# Changing a nanobody, two residues at a time, against a LuxR-type domain

## The target and its site

The target is an HTH luxR-type domain-containing protein from Runella, and the sequence shown may be only one domain of it. Domains of this family typically bind DNA in bacterial regulators.

Target sequence: MTPRDKFFEYDGQRISYREGEVLLACAQGLTIEQTAKKLFISQHTVKTHREKLRLRFSLQGYTKLVWFATKLQPELEKWIK

The binder is a nanobody, a single antibody domain whose three variable loops are called CDR1, CDR2 and CDR3. Both chains are numbered sequentially as shown, not by an antibody scheme.

Starting binder sequence: QVQLVESGGGLVQTGDSLRLSCAASGRTSSLDVMGWFRQAPGKERELVAAIFIRTGLKYYADFAKGRFTISRDNAKNMLYLRMSSLKPEDTAVYYCAAAERVYRIDNIGDWDYWGQGTQVTVSS

Modelled complex:
């Protein structure tokens, strides 16, 4: 069974393993293109994950998404590569 | 030094719910993460769920999906695991664990403190 069958929860909201990987890429300063290459998915899929995370956690704009990702980065790194 | 004491285990039937408790005492202010592991007869001890103290970020193993909830009462230094829709395969000794720092959350060797365990037995 792969790591993708696991999930996280923050403030009562679920974060999938794939969404956690997208958050880590955001915290590392990767662009959408760089994230897509790193995770072997399309740029459209990365954008979709980012938008869903923004809406789920009420993060207005990319700057807030990066702030959120950076806050969780140390703990997500204990599980996600 | 941290001491962990589990309680709340027992014999239940398939479909039942059960809440495990873990009281933490000692130098708990240095803890980074607390969690629950379980070990079924003849199997390796495995991570069930964890909660990071700083952010409240929670992790759940796949078999716990939608059935188990980890929570922490910061004021009382209590950790809980609410288990619902229990199945015979959930039968195991459940251990409370804590660490000041982990490199990999599922690596049992990274966890500094362990309780003695509480038996949960789920009959059909």
């Amino acid at each position: 069974m792969t790591p993708r069958d696991k999930f996280f929860e923050y403030d009562g909201q679920r974060i999938s393993y794939r969404e956690g990987e997208v958050l880590l890429a955001c915290a590392q300063g990767l662009t959408i293109e760089q994230t897509a290459k790193k995770l072997f998915i399309s740029q459209h899929t990365v954008k979709t994950h980012r938008e869903k995370l923004r809406l789920r956690f009420s993060l207005q704009g990319y700057t807030k998404l990066v702030w959120f990702a950076t806050k969780l980065q140390p703990e997500l790194e204990k599980w996600i590569k | 030094q941290v001491q962990l004491v589990e309680s709340g285990g027992g014999l239940v039937q398939t479909g039942d719910s059960l809440r495990l408790s873990c009281a933490a005492s000692g130098r708990t202010s240095s803890l980074d993460v607390m969690g629950w592991f379980r070990q079924a007869p003849g199997k390796e001890r495995e991570l069930v769920a964890a909660i990071f103290i700083r952010t409240g970020l929670k992790y759940y193993a796949d078999f716990a999906k939608g059935r188990f909830t980890i929570s922490r009462d910061n004021a009382k230094n209590m950790l809980y695991l609410r288990m619902s829709s229990l199945k015979p395969e959930d039968t195991a000794v459940y251990y409370c664990a804590a660490a000041e720092r982990v490199y990999r959350i599922d690596n049992i060797g990274d966890w500094d403190y362990w309780g003695q365990g509480t038996q949960v037995t789920v009959s059909s």

Nothing here was measured in a laboratory: the structures and the binding outcomes are all computed predictions.

The site has two main parts. One is a target strand, F7 to E9, where the binder's K58 and Y60 pair backbone to backbone with E9 and F7. The other is the target's last helix, around K71, L72, E75, K78 and W79. The binder's CDR2 residues F52, R54, T55 and L57 lie along this helix, Y59 reaches W79 as well as K6 and F8, and CDR3 covers the K78 and W79 end. The site therefore mixes charged residues with exposed aromatic ones.

Each round makes two changes to the parent sequence, the best design so far.

## Round 1: R104Y + I105P

Problem: Both changes fall in CDR3. The side chain of binder R104 hydrogen-bonds to the backbone of target W79 and lies against it. Binder I105 pairs backbone to backbone with K78 and also touches W79. Can tyrosine and proline do these jobs?

Solution: The modelled interaction gets far weaker, and the parent sequence stays. No reliable arrangement is predicted, so there are no new contacts to read. Proline lacks the backbone N–H that other residues carry, which may disturb the pairing with K78.

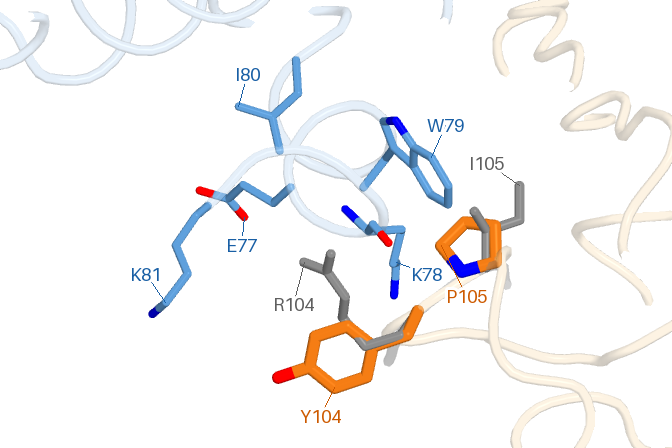
R104Y and I105P laid onto the earlier design's pose near target residues K78 and W79, with the old side chains gray, the new ones orange and the target's residues blue. The close-ups each come from a single predicted structure, whose polar contacts are dashed; the text goes by what most predictions agree on, which may be fewer bonds.

## Round 2: G56L + I105T

Problem: Binder G56, in CDR2, only grazes target E9. I105 is the CDR3 residue that pairs with K78 and touches W79. What happens when the glycine gains a large side chain and the isoleucine becomes threonine?

Solution: Much is lost. The modelled interaction gets far weaker, with no dependable pose, and the parent sequence is kept. Threonine is smaller and more polar than isoleucine, so it may be a poorer neighbor for W79, though G56L could equally be at fault.

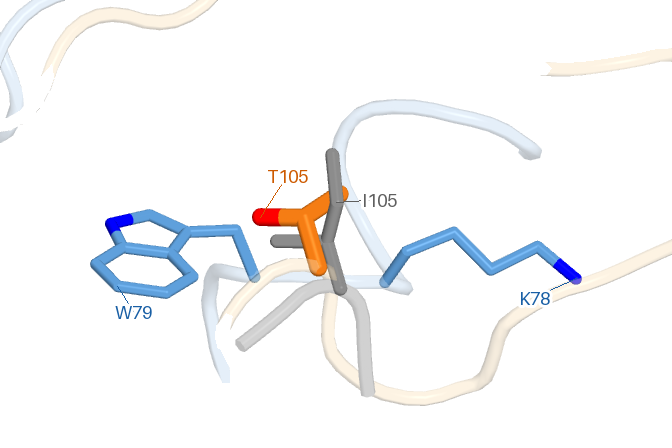
I105T laid onto the earlier design's pose, with target residues K78 and W79.

## Round 3: D32N + D106S

Problem: Binder D32, in CDR1, sits close to target E75, a residue of the same charge. Binder D106, in CDR3, lies against W79. Does it help to remove both negative charges?

Solution: The model predicts a far weaker interaction and no trustworthy placement, so the parent sequence is unchanged. Easing the repulsion between D32 and E75 might be expected to help, so the known contacts do not explain this result.

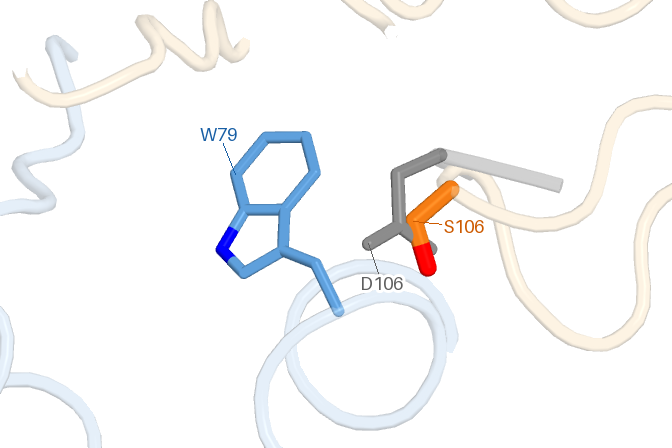
D106S beside target residue W79.

## Round 4: R54E + D106Y

Problem: Binder R54, in CDR2, forms a salt bridge with target E75, and its side chain hydrogen-bonds to the backbone of K71. D106 rests against W79. Can glutamate and tyrosine replace them?

Solution: The modelled interaction again gets far weaker, the binding arrangement is left unresolved, and neither change is carried forward. Glutamate would set a negative charge near E75 where a positive one was, and repulsion is a likely part of the problem.

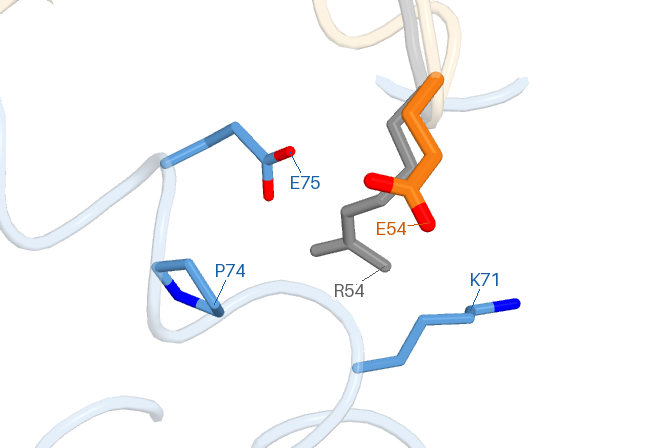
R54E laid onto the earlier design's pose, with target residues K71, P74 and E75.

## Round 5: T55D + D106E

Problem: Binder T55, in CDR2, touches target L72 and E75, while D106 touches W79. How does the interface respond to aspartate at 55 and the slightly longer glutamate at 106?

Solution: The modelled interaction gets weaker, and the parent sequence stays. The binder is now placed differently: D55 forms salt bridges with target K52 and R56, and E106 bridges target R54 while sitting near the like-charged E51. An acid at 55 would probably be repelled by E75 in the original pose, which may favor the move.

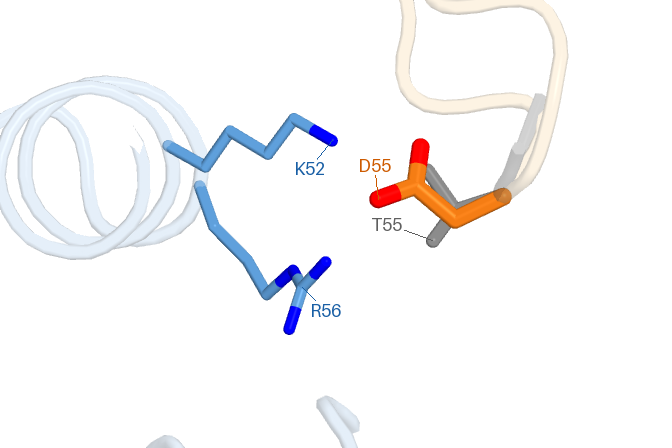
T55D in the new pose, with the old binder laid onto it, near target residues K52 and R56.

## Round 6: Y59D + Y103R

Problem: Binder Y59, in CDR2, lies against target K6, F8 and W79. Binder Y103, in CDR3, makes only slight contact with E77 and K78. Would charged side chains suit these places?

Solution: By a wide margin, the modelled interaction gets weaker. No pose can be relied on, and the parent sequence remains. A small, charged aspartate is probably a poor match for the aromatic F8 and W79.

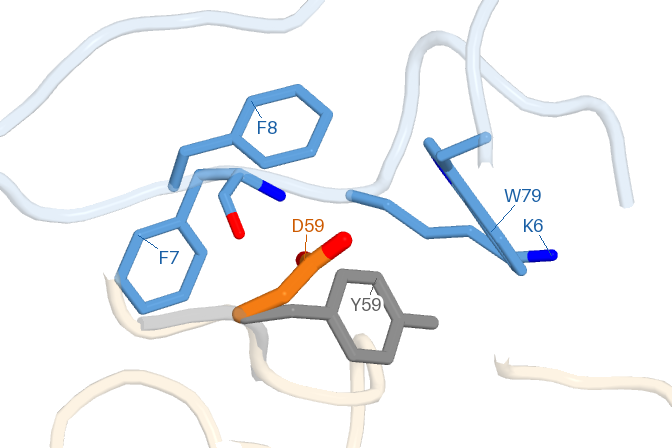
Y59D laid onto the earlier design's pose, with target residues K6, F7, F8 and W79.

## Round 7: R101W + V102W

Problem: In CDR3, binder R101 just brushes target K78. Its neighbor V102 lies against K78 and hydrogen-bonds to it through its own backbone. Do two tryptophans give this corner a better grip?

Solution: The modelled interaction gets far weaker without a settled pose, and both changes are dropped. Tryptophan is much bulkier than valine, so crowding is a reasonable suspicion, but the round cannot separate the two positions.

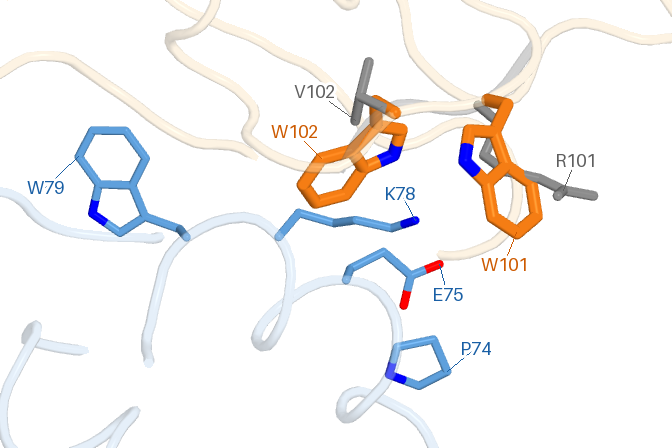
V102W and R101W laid onto the earlier design's pose, with target residues P74, E75, K78 and W79.

## Round 8: T55V + D106F

Problem: T55 touches target L72 and E75, and D106 lies against W79. Valine is close to threonine in size but has no hydroxyl, and phenylalanine replaces a charge with an aromatic ring. Is a greasier surface favored?

Solution: It is not in this pairing. The modelled interaction gets far weaker, the pose is uncertain, and the parent sequence holds. The contacts do not say why, since valine and phenylalanine could both plausibly sit beside nonpolar neighbors.

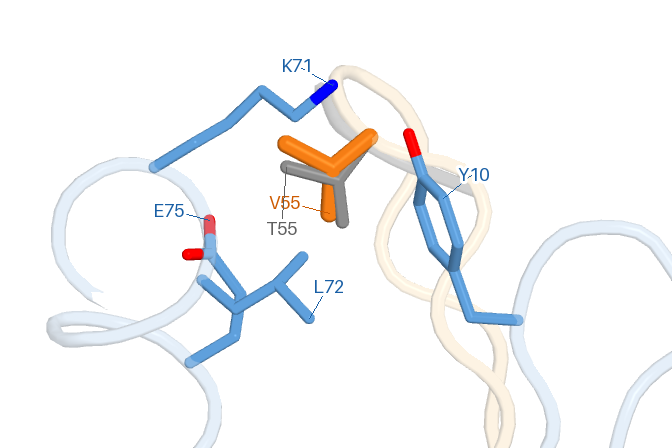
T55V near target residues Y10, K71, L72 and E75.

## Round 9: V102I + I105F

Problem: V102 and I105 both use their backbones to hydrogen-bond with target K78. V102 also lies against K78, and I105 against W79. Can each take a larger nonpolar side chain?

Solution: The prediction is a far weaker modelled interaction with no firm arrangement, so V102 and I105 stay in the parent sequence. Both replacements remain nonpolar, which leaves their extra bulk as a possible, unproven cause.

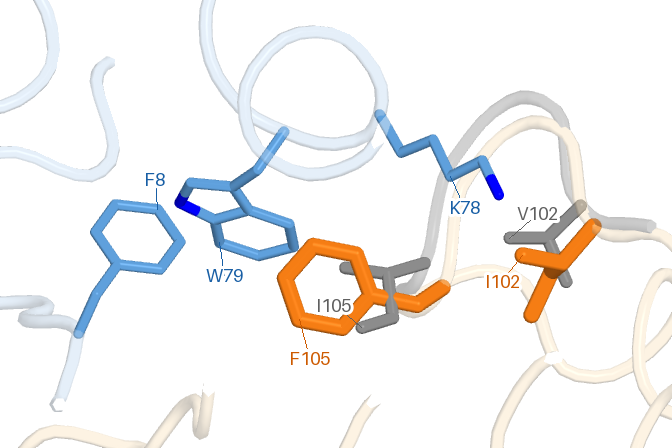
I105F and V102I near target residues F8, K78 and W79.

## Round 10: Y103E + R104Y

Problem: Y103 makes slight contact with target E77 and K78. R104 lies against W79, with its side chain hydrogen-bonded to the W79 backbone. What follows when an acid enters at 103 and tyrosine replaces the arginine?

Solution: The modelled interaction gets weaker, and neither change is kept. The binder adopts another pose, in which E103 hydrogen-bonds to H49 and, through its backbone, to R18, while Y104 lies against R4 and R18. Losing arginine's positive charge and its hold on W79 may loosen the original arrangement.

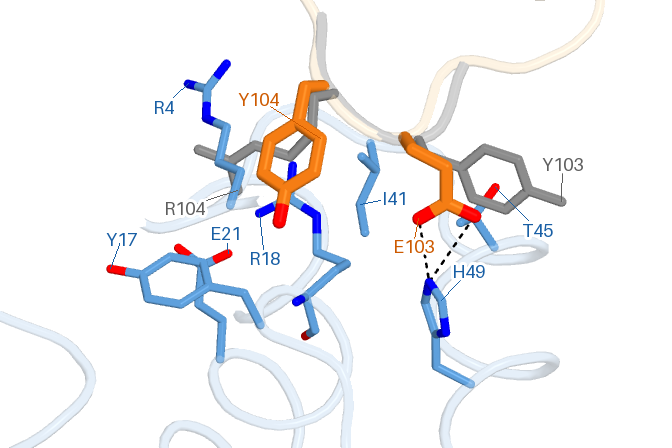
R104Y and Y103E in the new pose, with the old binder laid onto it, near target residues R4, R18 and H49.

## Round 11: F52D + T55A

Problem: Binder F52, in CDR2, lies against target E75 and K78, and T55 touches L72 and E75. Can this stretch do with an acid and a much smaller residue?

Solution: The modelled interaction gets far weaker, no pose is predicted with confidence, and the parent sequence stands. Aspartate removes the aromatic surface and adds a negative charge near E75, a likely source of repulsion.

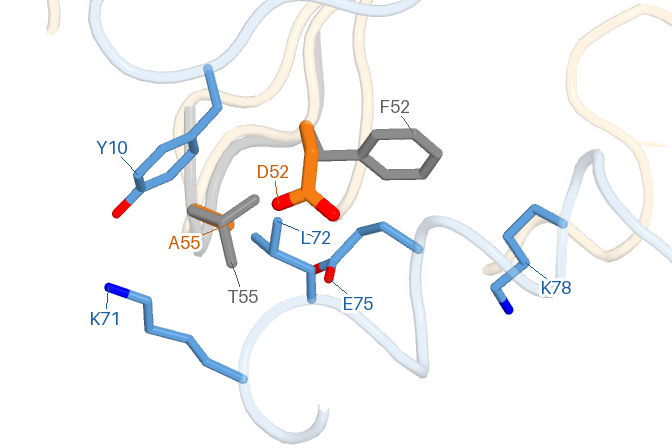
F52D and T55A laid onto the earlier design's pose, with target residues L72, E75 and K78.

## Round 12: R54K + Y103F

Problem: R54 bridges target E75 and hydrogen-bonds to the K71 backbone, and Y103 makes only light contact with E77 and K78. Lysine keeps the positive charge, and phenylalanine keeps the ring but loses the hydroxyl. Are such mild changes tolerated?

Solution: Mild as they look, they leave the modelled interaction far weaker and the pose unresolved, so the parent sequence is retained. Positive charge alone may not be enough at 54, as arginine can form more hydrogen bonds than lysine.

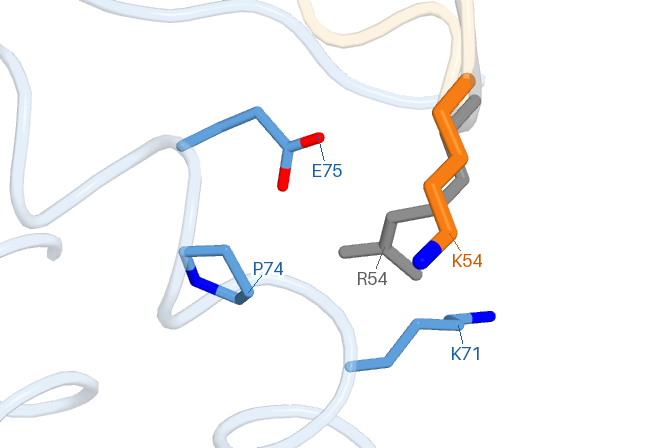
R54K near target residues K71, P74 and E75.

## Round 13: F52K + K58I

Problem: F52 lies against target E75 and K78. K58, also in CDR2, pairs with the E9 backbone through its own and adds a salt bridge to the E9 side chain. What if the positive charge moves, in effect, from 58 to 52?

Solution: The modelled interaction gets far weaker, with no clear pose, and the parent sequence is untouched. Isoleucine cannot form a salt bridge with E9, which probably costs something.

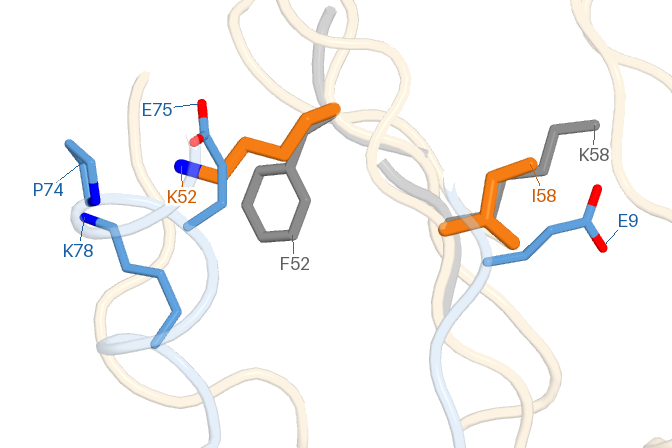
K58I and F52K laid onto the earlier design's pose, with target residues E9, E75 and K78.

## Round 14: F52H + T55R

Problem: F52 touches target E75 and K78, and T55 touches L72 and E75. Histidine is a more polar ring, and arginine brings a long, positive side chain close to E75. Does the pair suit the helix?

Solution: The modelled interaction gets far weaker and the binder's placement is unclear, so both changes are set aside. Arginine near E75 could look attractive on charge alone, so the contacts leave this result unexplained.

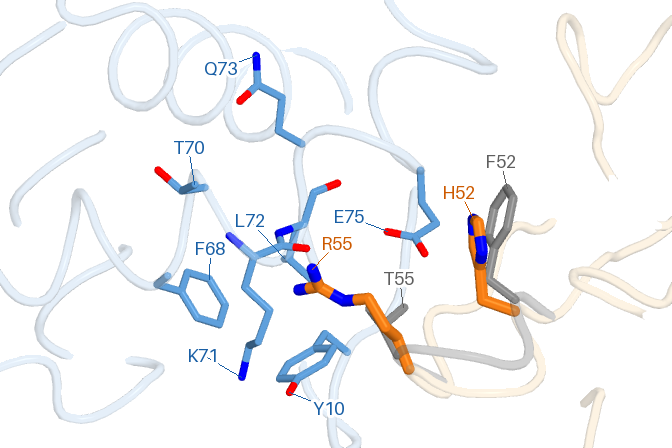
F52H and T55R laid onto the earlier design's pose, with target residues K71, L72 and E75.

## Round 15: Y59F + I105F

Problem: Y59 lies against target K6, F8 and W79, and I105 pairs with the K78 backbone and touches W79. Is the hydroxyl at 59 needed, and can phenylalanine stand in at 105?

Solution: The modelled interaction gets weaker, and the parent sequence keeps Y59 and I105. F59 still touches K6, F8 and W79, and F105 lies against K78 and W79, but its backbone bond to K78 is gone. Elsewhere, Y60 gains a hydrogen bond to E9 and T55 loses its contact with E75. The missing K78 bond is a plausible reason, though not an isolated one.

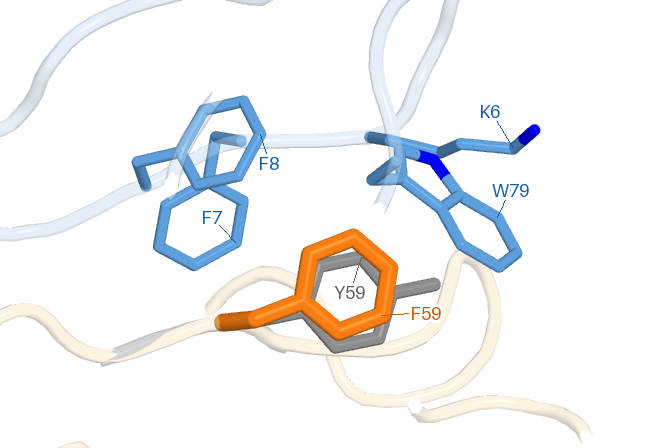
Y59F near target residues K6, F7, F8 and W79.

## Round 16: Y59F + Y103N

Problem: Y59F is tried with a different partner. Y59 touches target K6, F8 and W79, and Y103 has slight contact with E77 and K78. What happens when 59 loses its hydroxyl and 103 becomes a smaller, polar residue?

Solution: The modelled interaction gets stronger, and both changes enter the parent sequence, which now carries F59 and N103. F59 lies against W79 only, and N103 just reaches K78. With fewer contacts than before at these positions, the gain is not explained by them.

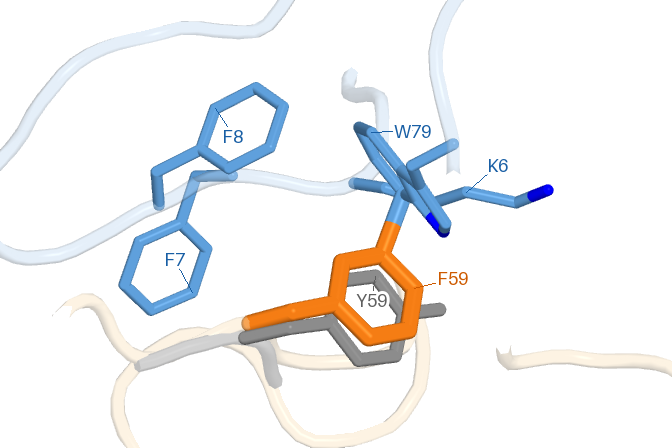
Y59F near target residues K6, F7, F8 and W79.

## Round 17: F59M + N103G

Problem: In the updated parent sequence, F59 lies against target W79 and N103 has a faint contact with K78. What do a flexible, nonpolar methionine and a glycine with no side chain do here?

Solution: The modelled interaction gets stronger again, and M59 and G103 join the parent sequence. M59 touches F8, E75 and W79, while G103 stays at the edge of K78. Binder R101 no longer crowds the like-charged K78, and R104 loses its contact with K81. Methionine's flexibility may let it fit among F8 and W79, but glycine's share is unknown.

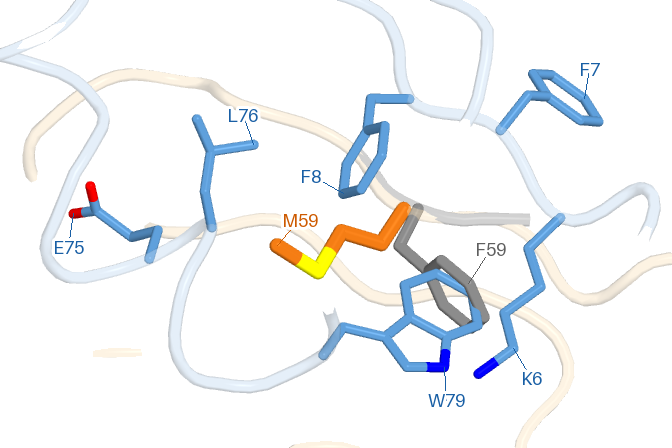
F59M near target residues F8, E75 and W79.

## The best design

The overall best is the sequence from Round 17, which differs from the start by Y59M and Y103G. Its modelled interaction is much stronger than that of the starting design, and its interface is predicted with confidence.

Final binder sequence: QVQLVESGGGLVQTGDSLRLSCAASGRTSSLDVMGWFRQAPGKERELVAAIFIRTGLKMYADFAKGRFTISRDNAKNMLYLRMSSLKPEDTAVYYCAAAERVGRIDNIGDWDYWGQGTQVTVSS

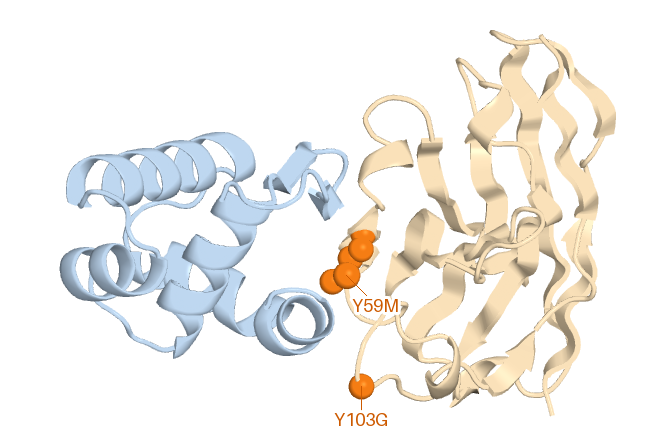
The whole final complex, with the target pale blue, the binder pale orange and the side chains that differ from the start as orange spheres.

## What this target wants from a binder

Every round changes two positions, so these lessons are what the predictions favor, not proof about single residues.

Along the target strand, the predictions favor keeping the backbone pairing of K58 with E9 and Y60 with F7. A positive side chain at 58 also suits E9; the one replacement, isoleucine, fails alongside F52K.

Along the helix, F52 offers an aromatic surface to E75 and K78, and aspartate, lysine and histidine all fail there in their pairs. Position 54 favors arginine, which reaches both E75 and the K71 backbone; neither glutamate nor lysine replaces it successfully. Threonine is best kept at 55, where aspartate, valine, alanine and arginine all accompany weaker predictions, for no single clear reason.

Position 59 faces F8 and W79 and favors a nonpolar side chain. Methionine is in the best design, aspartate fares badly, and phenylalanine does well or poorly depending on its partner.

At the K78 and W79 end, the predictions favor V102, R104 and I105 as they are. Bulkier residues at 102, tyrosine at 104, and proline, threonine or phenylalanine at 105 all come with losses. D106 is also best left alone, since serine, tyrosine, glutamate and phenylalanine each appear in weaker pairs. Position 103 carries little contact; small, uncharged asparagine and glycine appear in the stronger designs, while arginine, glutamate and phenylalanine do not.

What to avoid, then, is adding acids beside E75, placing charge against F8 and W79, and disturbing the CDR3 backbone where it meets K78. Whether the final design really binds remains unknown until someone tests it.